# Side-chain swaps in a nanobody against a DUF3060 protein

A histidine on a strand of the target, a DUF3060 domain-containing protein from Mycolicibacterium, sat where two loops of the starting nanobody met. All structures and binding effects described here were computed, and none was measured.

Target sequence: MAAAGVIALPLALTVGMPGAAAKNGDTHVTGQGIEQTLDCNNSTLFVNGTDIHVNALGTCWAVTVQGSSNVVVADNVINDITVYGYDQTVFYKNGDPLLVDRGRELQMTNQIARVPA

Starting nanobody: QVQLVESGGGLVQAGGSLRLSCAASGRDSSILAMGWFRQAPGKEREFVAAILLIGGKTYYADSVKGRFTISRDNAKNTVYLQMNSLKPEDTAVYYCAASTLLTFYKREEYVDYWGQGTQVTVSS

In silico complex, binder last:
Amino acid sequence: MAAAGVIALPLALTVGMPGAAAKNGDTHVTGQGIEQTLDCNNSTLFVNGTDIHVNALGTCWAVTVQGSSNVVVADNVINDITVYGYDQTVFYKNGDPLLVDRGRELQMTNQIARVPA
Amino acid sequence: QVQLVESGGGLVQAGGSLRLSCAASGRDSSILAMGWFRQAPGKEREFVAAILLIGGKTYYADSVKGRFTISRDNAKNTVYLQMNSLKPEDTAVYYCAASTLLTFYKREEYVDYWGQGTQVTVSS
């Protein structure tokens, strides 16, 4: 038993950055023709390749998709969804991320949409 | 456990139309996609069309693109296949399929649940 008995410091000392969201690194799915179900666990999900299909469970900090013909279905996205390339599809069930479609500037067809669960 | 029941098959003349329905009963919240395969006599079962239950993205075999349309009624838990401009080559038993995989359309081994099938016969 601790003889000092000194107790936890005030939580306020550890929360000095209001508005900062917890981000848990990066998750990468790279290749061709991959299907994967994963827990995003507050990471940024990067999908890079062709014909990749991801069922992203939990919370993604952000989703970035590059290449072509990739499909991501995400439960929750916090910060942003950014798509490069063409024929990309990102569906998300929850969150209010900033939606950025860089393929649109080149008249490429991509789809980023909030969808019901 | 999910059971799939197809309806709407039958005999139709070439150039005609049919609408297939697949009603899903039971529950499996891990199902992500539903669709249709078909099997002509003496041939292997082949993919026809699929729809993702989240977002509604659709996929079609090349042989049916522009003629067949897959759709879904969320309220009735039912998937439809509208088949237009039918050809004798479309004659087959049509099977409803459901899967926990988004890409089940790539291989029939990825299908988790099959219906019993409904016969479509297109006469010339």

Numbering is sequential along each chain and follows no antibody scheme. The histidine, H53, was contacted by binder Y59 in CDR2 and by L102 and T103 in CDR3. Nearby, target E35 hydrogen-bonded to CDR3, and target D51 formed a salt bridge with binder K106. Each trial made one swap in the running best nanobody.

## Trial 1: G56T

G56 in CDR2 had no lasting contact with the target. With threonine, predicted affinity was higher, and the swap was kept. T56 hydrogen-bonded to target Q111, so the gain plausibly came from a polar partner that glycine could not reach.

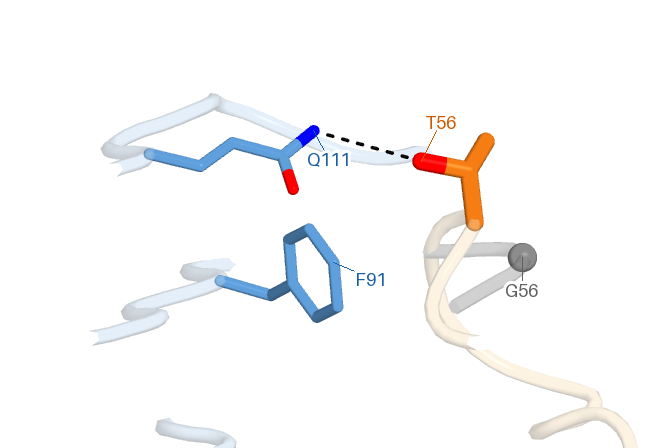
G56T beside target F91 and Q111, with the old residue gray, the new one orange and the target blue. Throughout, dashed lines are the polar contacts of just the one model drawn; the description keeps to bonds found in a majority of the models.

## Trial 2: L52F

L52 in CDR2 only grazed target V71. Phenylalanine was far inferior by the score. No reliable binding pose emerged, perhaps because the rigid ring needed more room than leucine.

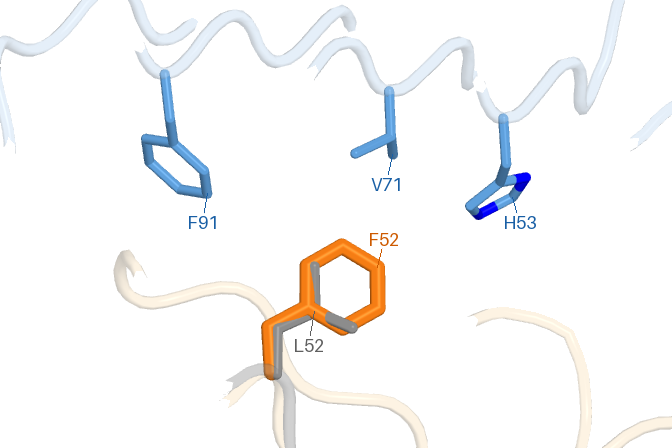
L52F laid onto the earlier design's pose, with target H53, V71 and F91.

## Trial 3: G55Q

G55 in CDR2 lay lightly against target F91 and V115. Predicted affinity was much lower with glutamine. The nanobody could not be placed with confidence, suggesting that a side chain here crowded the target or distorted the loop.

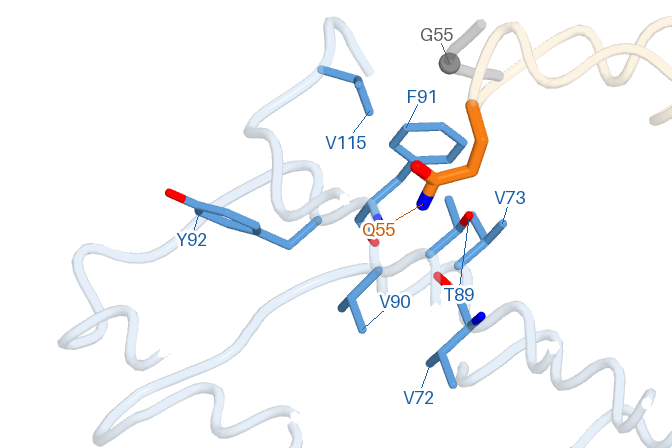
G55Q laid onto the earlier design's pose, near target V73, F91 and V115.

## Trial 4: T103S

T103 in CDR3 hydrogen-bonded to target E35 through both backbone and side chain, and rested against H53. Serine proved superior by the score and joined the running best. It kept those contacts, while binder K106 gained a hydrogen bond to the backbone of target D51. Removing the methyl group may have let the loop settle closer.

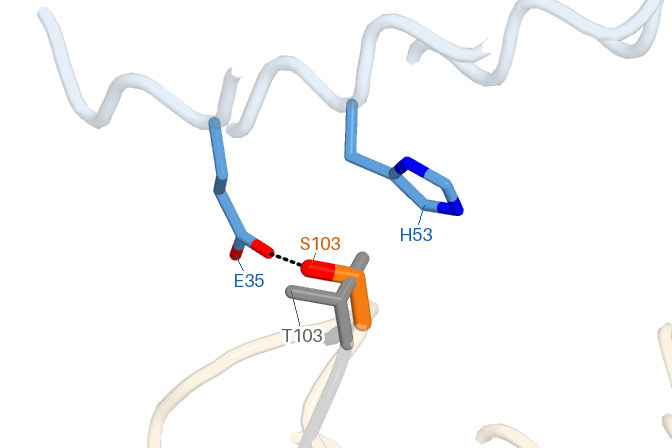
T103S with target E35 and H53.

## Trial 5: L102Q

L102 in CDR3 made a backbone hydrogen bond to target E35 and nestled among E35, H53, N55 and V73. Glutamine lowered predicted affinity. It added hydrogen bonds to target H53 and the V54 backbone but lost the packing against N55 and V73. The polar bonds apparently did not repay the lost hydrophobic fit.

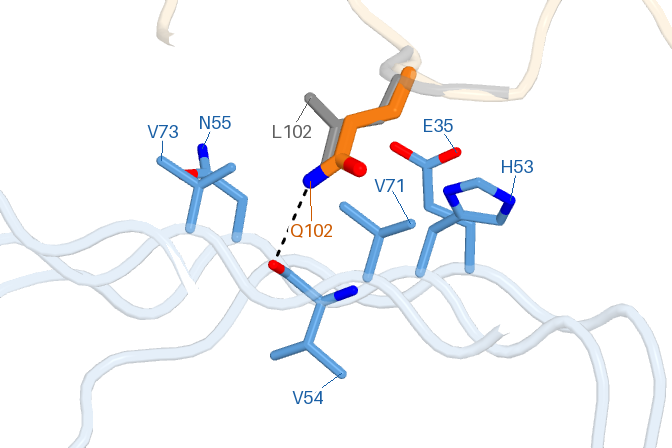
L102Q among target E35, H53, V54, N55 and V73.

## Trial 6: L102R

The same leucine, spanning target E35 to V73, was swapped for arginine. This variant was far inferior by the score and had no dependable pose. A long, charged side chain probably suited this partly hydrophobic patch poorly.

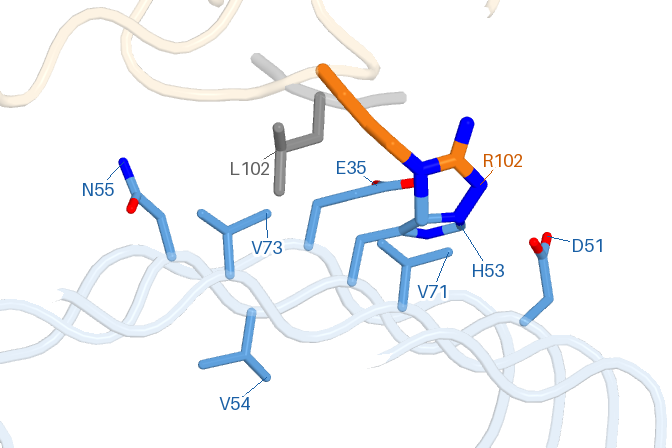
L102R with target E35, D51, H53, N55 and V73.

## Trial 7: S103N

Binder S103, bonded to target E35 and touching H53, became asparagine. Predicted affinity fell sharply. The backbone bond to E35 survived, but the side-chain bond disappeared, as did the bond from binder K106 to the target D51 backbone. The larger amide seemingly could not reproduce the hydroxyl's geometry.

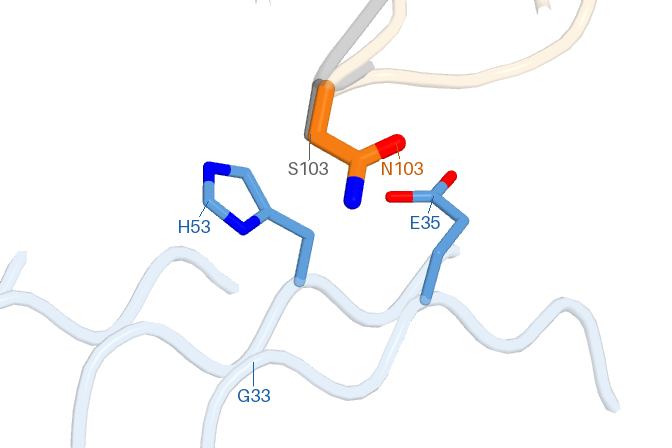
S103N near target G33, E35 and H53.

## Trial 8: T56M

In the running best, binder T56 now only brushed target F91 and Q111. Methionine was about level by the score, so threonine stayed. The longer side chain made the same faint contacts, suggesting that it found nothing more to grip.

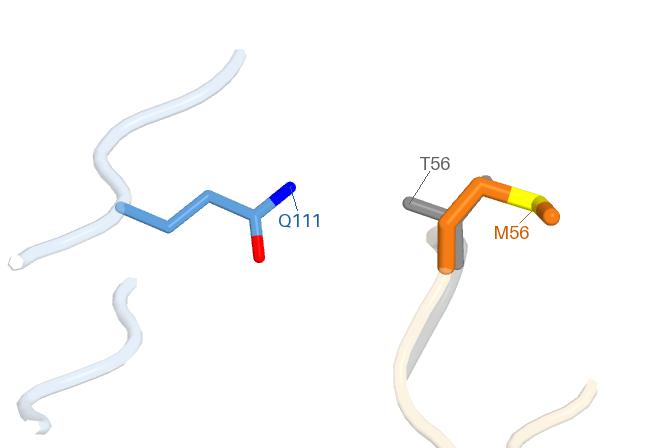
T56M beside target Q111.

## Trial 9: T100D

T100 in CDR3 had no persistent target contact. Aspartate gave much lower predicted affinity. It made no steady contact either, so the contacts did not explain the drop. An altered loop shape or repulsion from the target's acidic residues might have contributed.

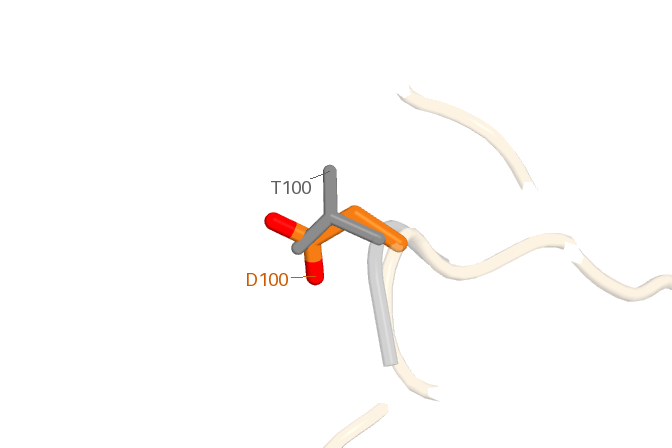
T100D, with no target residue close enough to be drawn.

## Trial 10: S103R

Arginine replaced binder S103, whose hydroxyl bonded to target E35. The result was far inferior by the score. R103 formed a salt bridge with target D51 and a hydrogen bond to the G33 backbone, but the side-chain bond to E35 was gone, and binder K106 lost its bond to the D51 backbone. The new contacts likely displaced more useful ones.

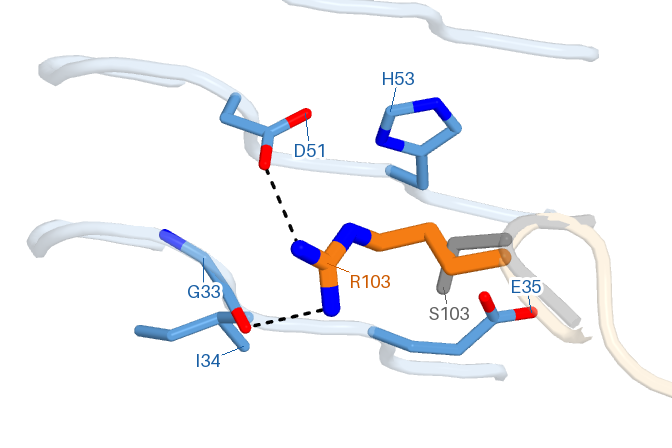
S103R among target G33, E35, D51 and H53.

## Trial 11: T56D

Binder T56, in light contact with target F91 and Q111, was swapped for aspartate. Predicted affinity was essentially unchanged, and the running best stood. D56 merely skimmed F91, consistent with a tolerant position at the rim of the interface.

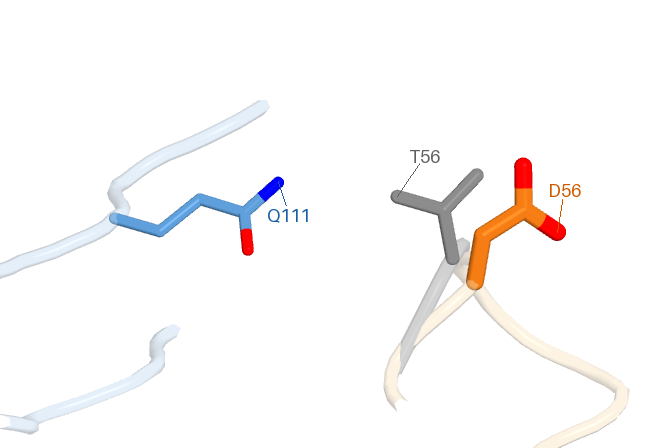
T56D beside target Q111.

## Trial 12: G55W

Tryptophan replaced binder G55, which just reached target F91 and V115. By the score, it was far inferior. No trustworthy pose was found; even with hydrophobic neighbors, there was probably no space for the ring.

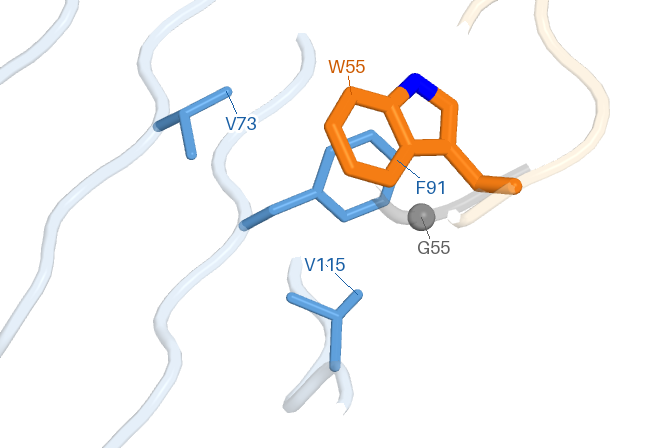
G55W with target V73, F91 and V115.

## Trial 13: Y105D

Y105 in CDR3 hydrogen-bonded to target H53. With aspartate, predicted affinity was much lower. D105 had no stable target contact, binder K57 lost its packing against target F91, and binder K106 lost its bond to the D51 backbone. Removing the ring, or adding negative charge near D51, may have unsettled the wider interface.

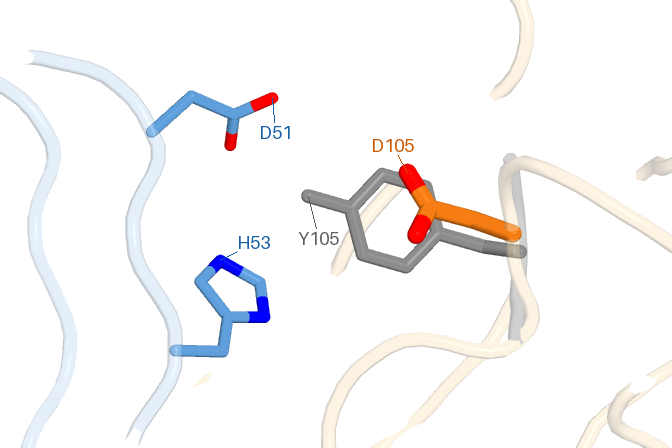
Y105D near target D51 and H53.

## Trial 14: I54L

I54 in CDR2 lay against target V73, K93 and V115. Its isomer leucine was inferior by the score. L54 kept K93 and V115 but lost V73, suggesting that the position of the branch mattered as well as hydrophobicity.

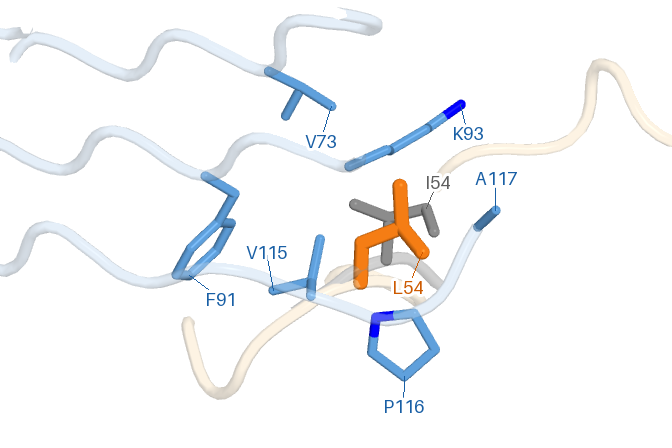
I54L with target V73, F91, K93 and V115.

## Trial 15: G55D

Binder G55, at the edge of target F91 and V115, became aspartate. Predicted affinity dropped steeply, and the pose was uncertain. Three chemically different replacements had now behaved alike, pointing to a need for glycine's small size or backbone freedom.

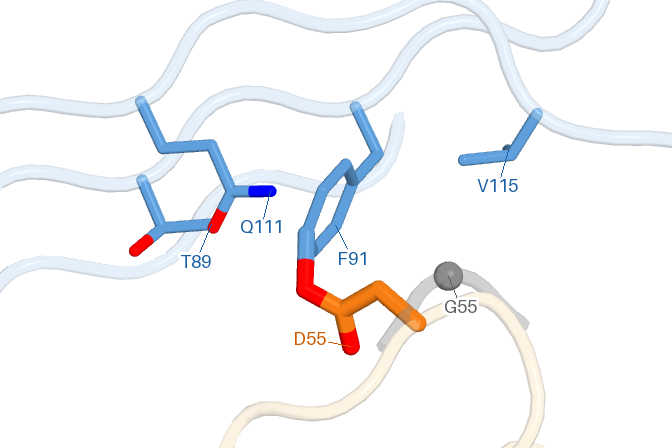
G55D near target T89, F91, Q111 and V115.

## Trial 16: Y105W

Binder Y105, hydrogen-bonded to target H53, was swapped for tryptophan. The variant was superior by the score and became the running best. W105 itself only grazed H53, but binder Y59 gained packing against H53, and binder L102 against target V54. The larger ring may have helped indirectly, by bracing other interface residues.

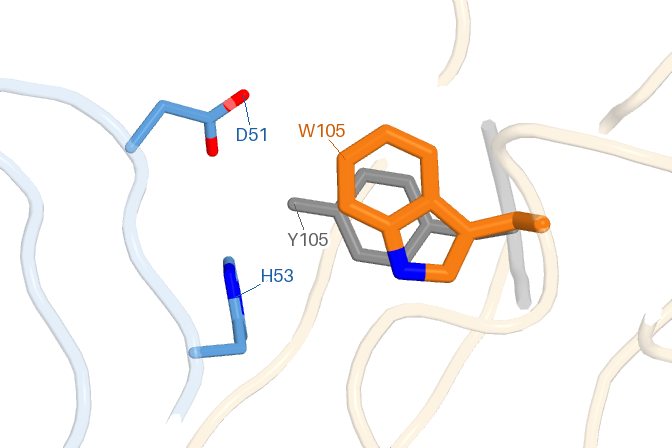
Y105W near target D51 and H53.

## Trial 17: S103T

With W105 in place, binder S103, still contacting target E35 and H53, was changed back to threonine. Predicted affinity was lower. T103 kept those contacts, but binder L102 traded packing against target V54 and N55 for E35, and binder K106 lost its bond to the D51 backbone. As in trial 4, the methyl group appeared to disturb how the loop sat.

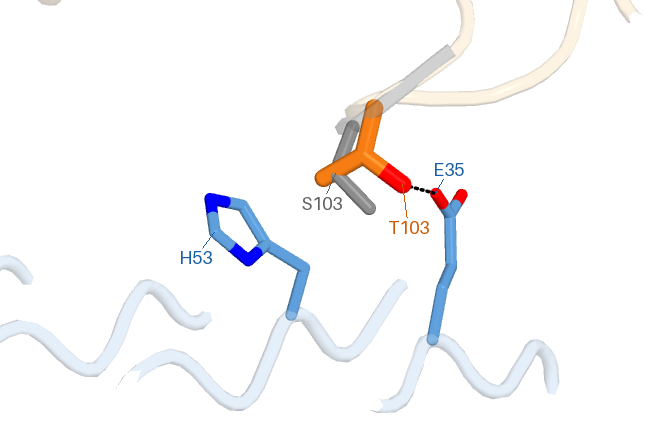
S103T with target E35 and H53.

## The final design

The overall best carried G56T, T103S and Y105W. It was far superior to the start by the score, and its interface was predicted with confidence.

Final nanobody: QVQLVESGGGLVQAGGSLRLSCAASGRDSSILAMGWFRQAPGKEREFVAAILLIGTKTYYADSVKGRFTISRDNAKNTVYLQMNSLKPEDTAVYYCAASTLLSFWKREEYVDYWGQGTQVTVSS

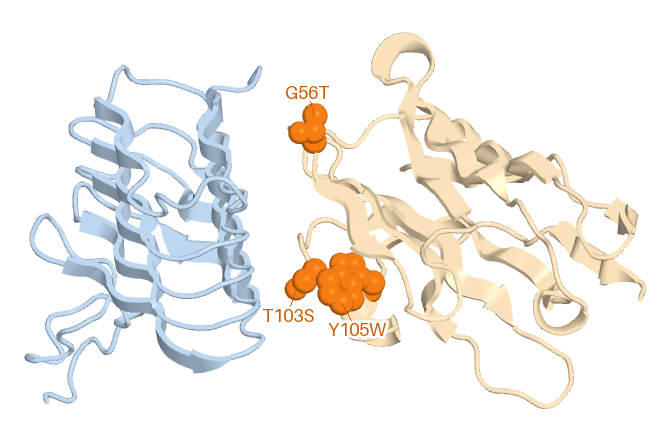
The final complex, with the target pale blue, the binder pale orange and the side chains changed by G56T, T103S and Y105W as orange spheres.

## What the predictions favored

Around target E35, H53 and D51, the predictions favored a closely fitted CDR3: hydrophobic leucine at 102, serine's small hydroxyl at 103 and an aromatic ring at 105, preferably tryptophan. In CDR2 they favored isoleucine at 54 against target V73, K93 and V115, and glycine at 55. Position 56 was permissive, with threonine ahead of glycine and about level with methionine and aspartate.

Several binder residues supported the final interface but were never varied. K57 and K106 formed salt bridges with target D87 and D51, respectively, while Y59 engaged target H53, L32 lay against N55 and L101 against E35.

The swaps to avoid, by these predictions, were a side chain at binder position 55, phenylalanine at 52, leucine at 54, polar or charged residues at 102, anything bulkier than serine at 103, and aspartate at 100 or 105. New hydrogen bonds or salt bridges were not favored where they came at the cost of existing packing or the hydroxyl bond to target E35.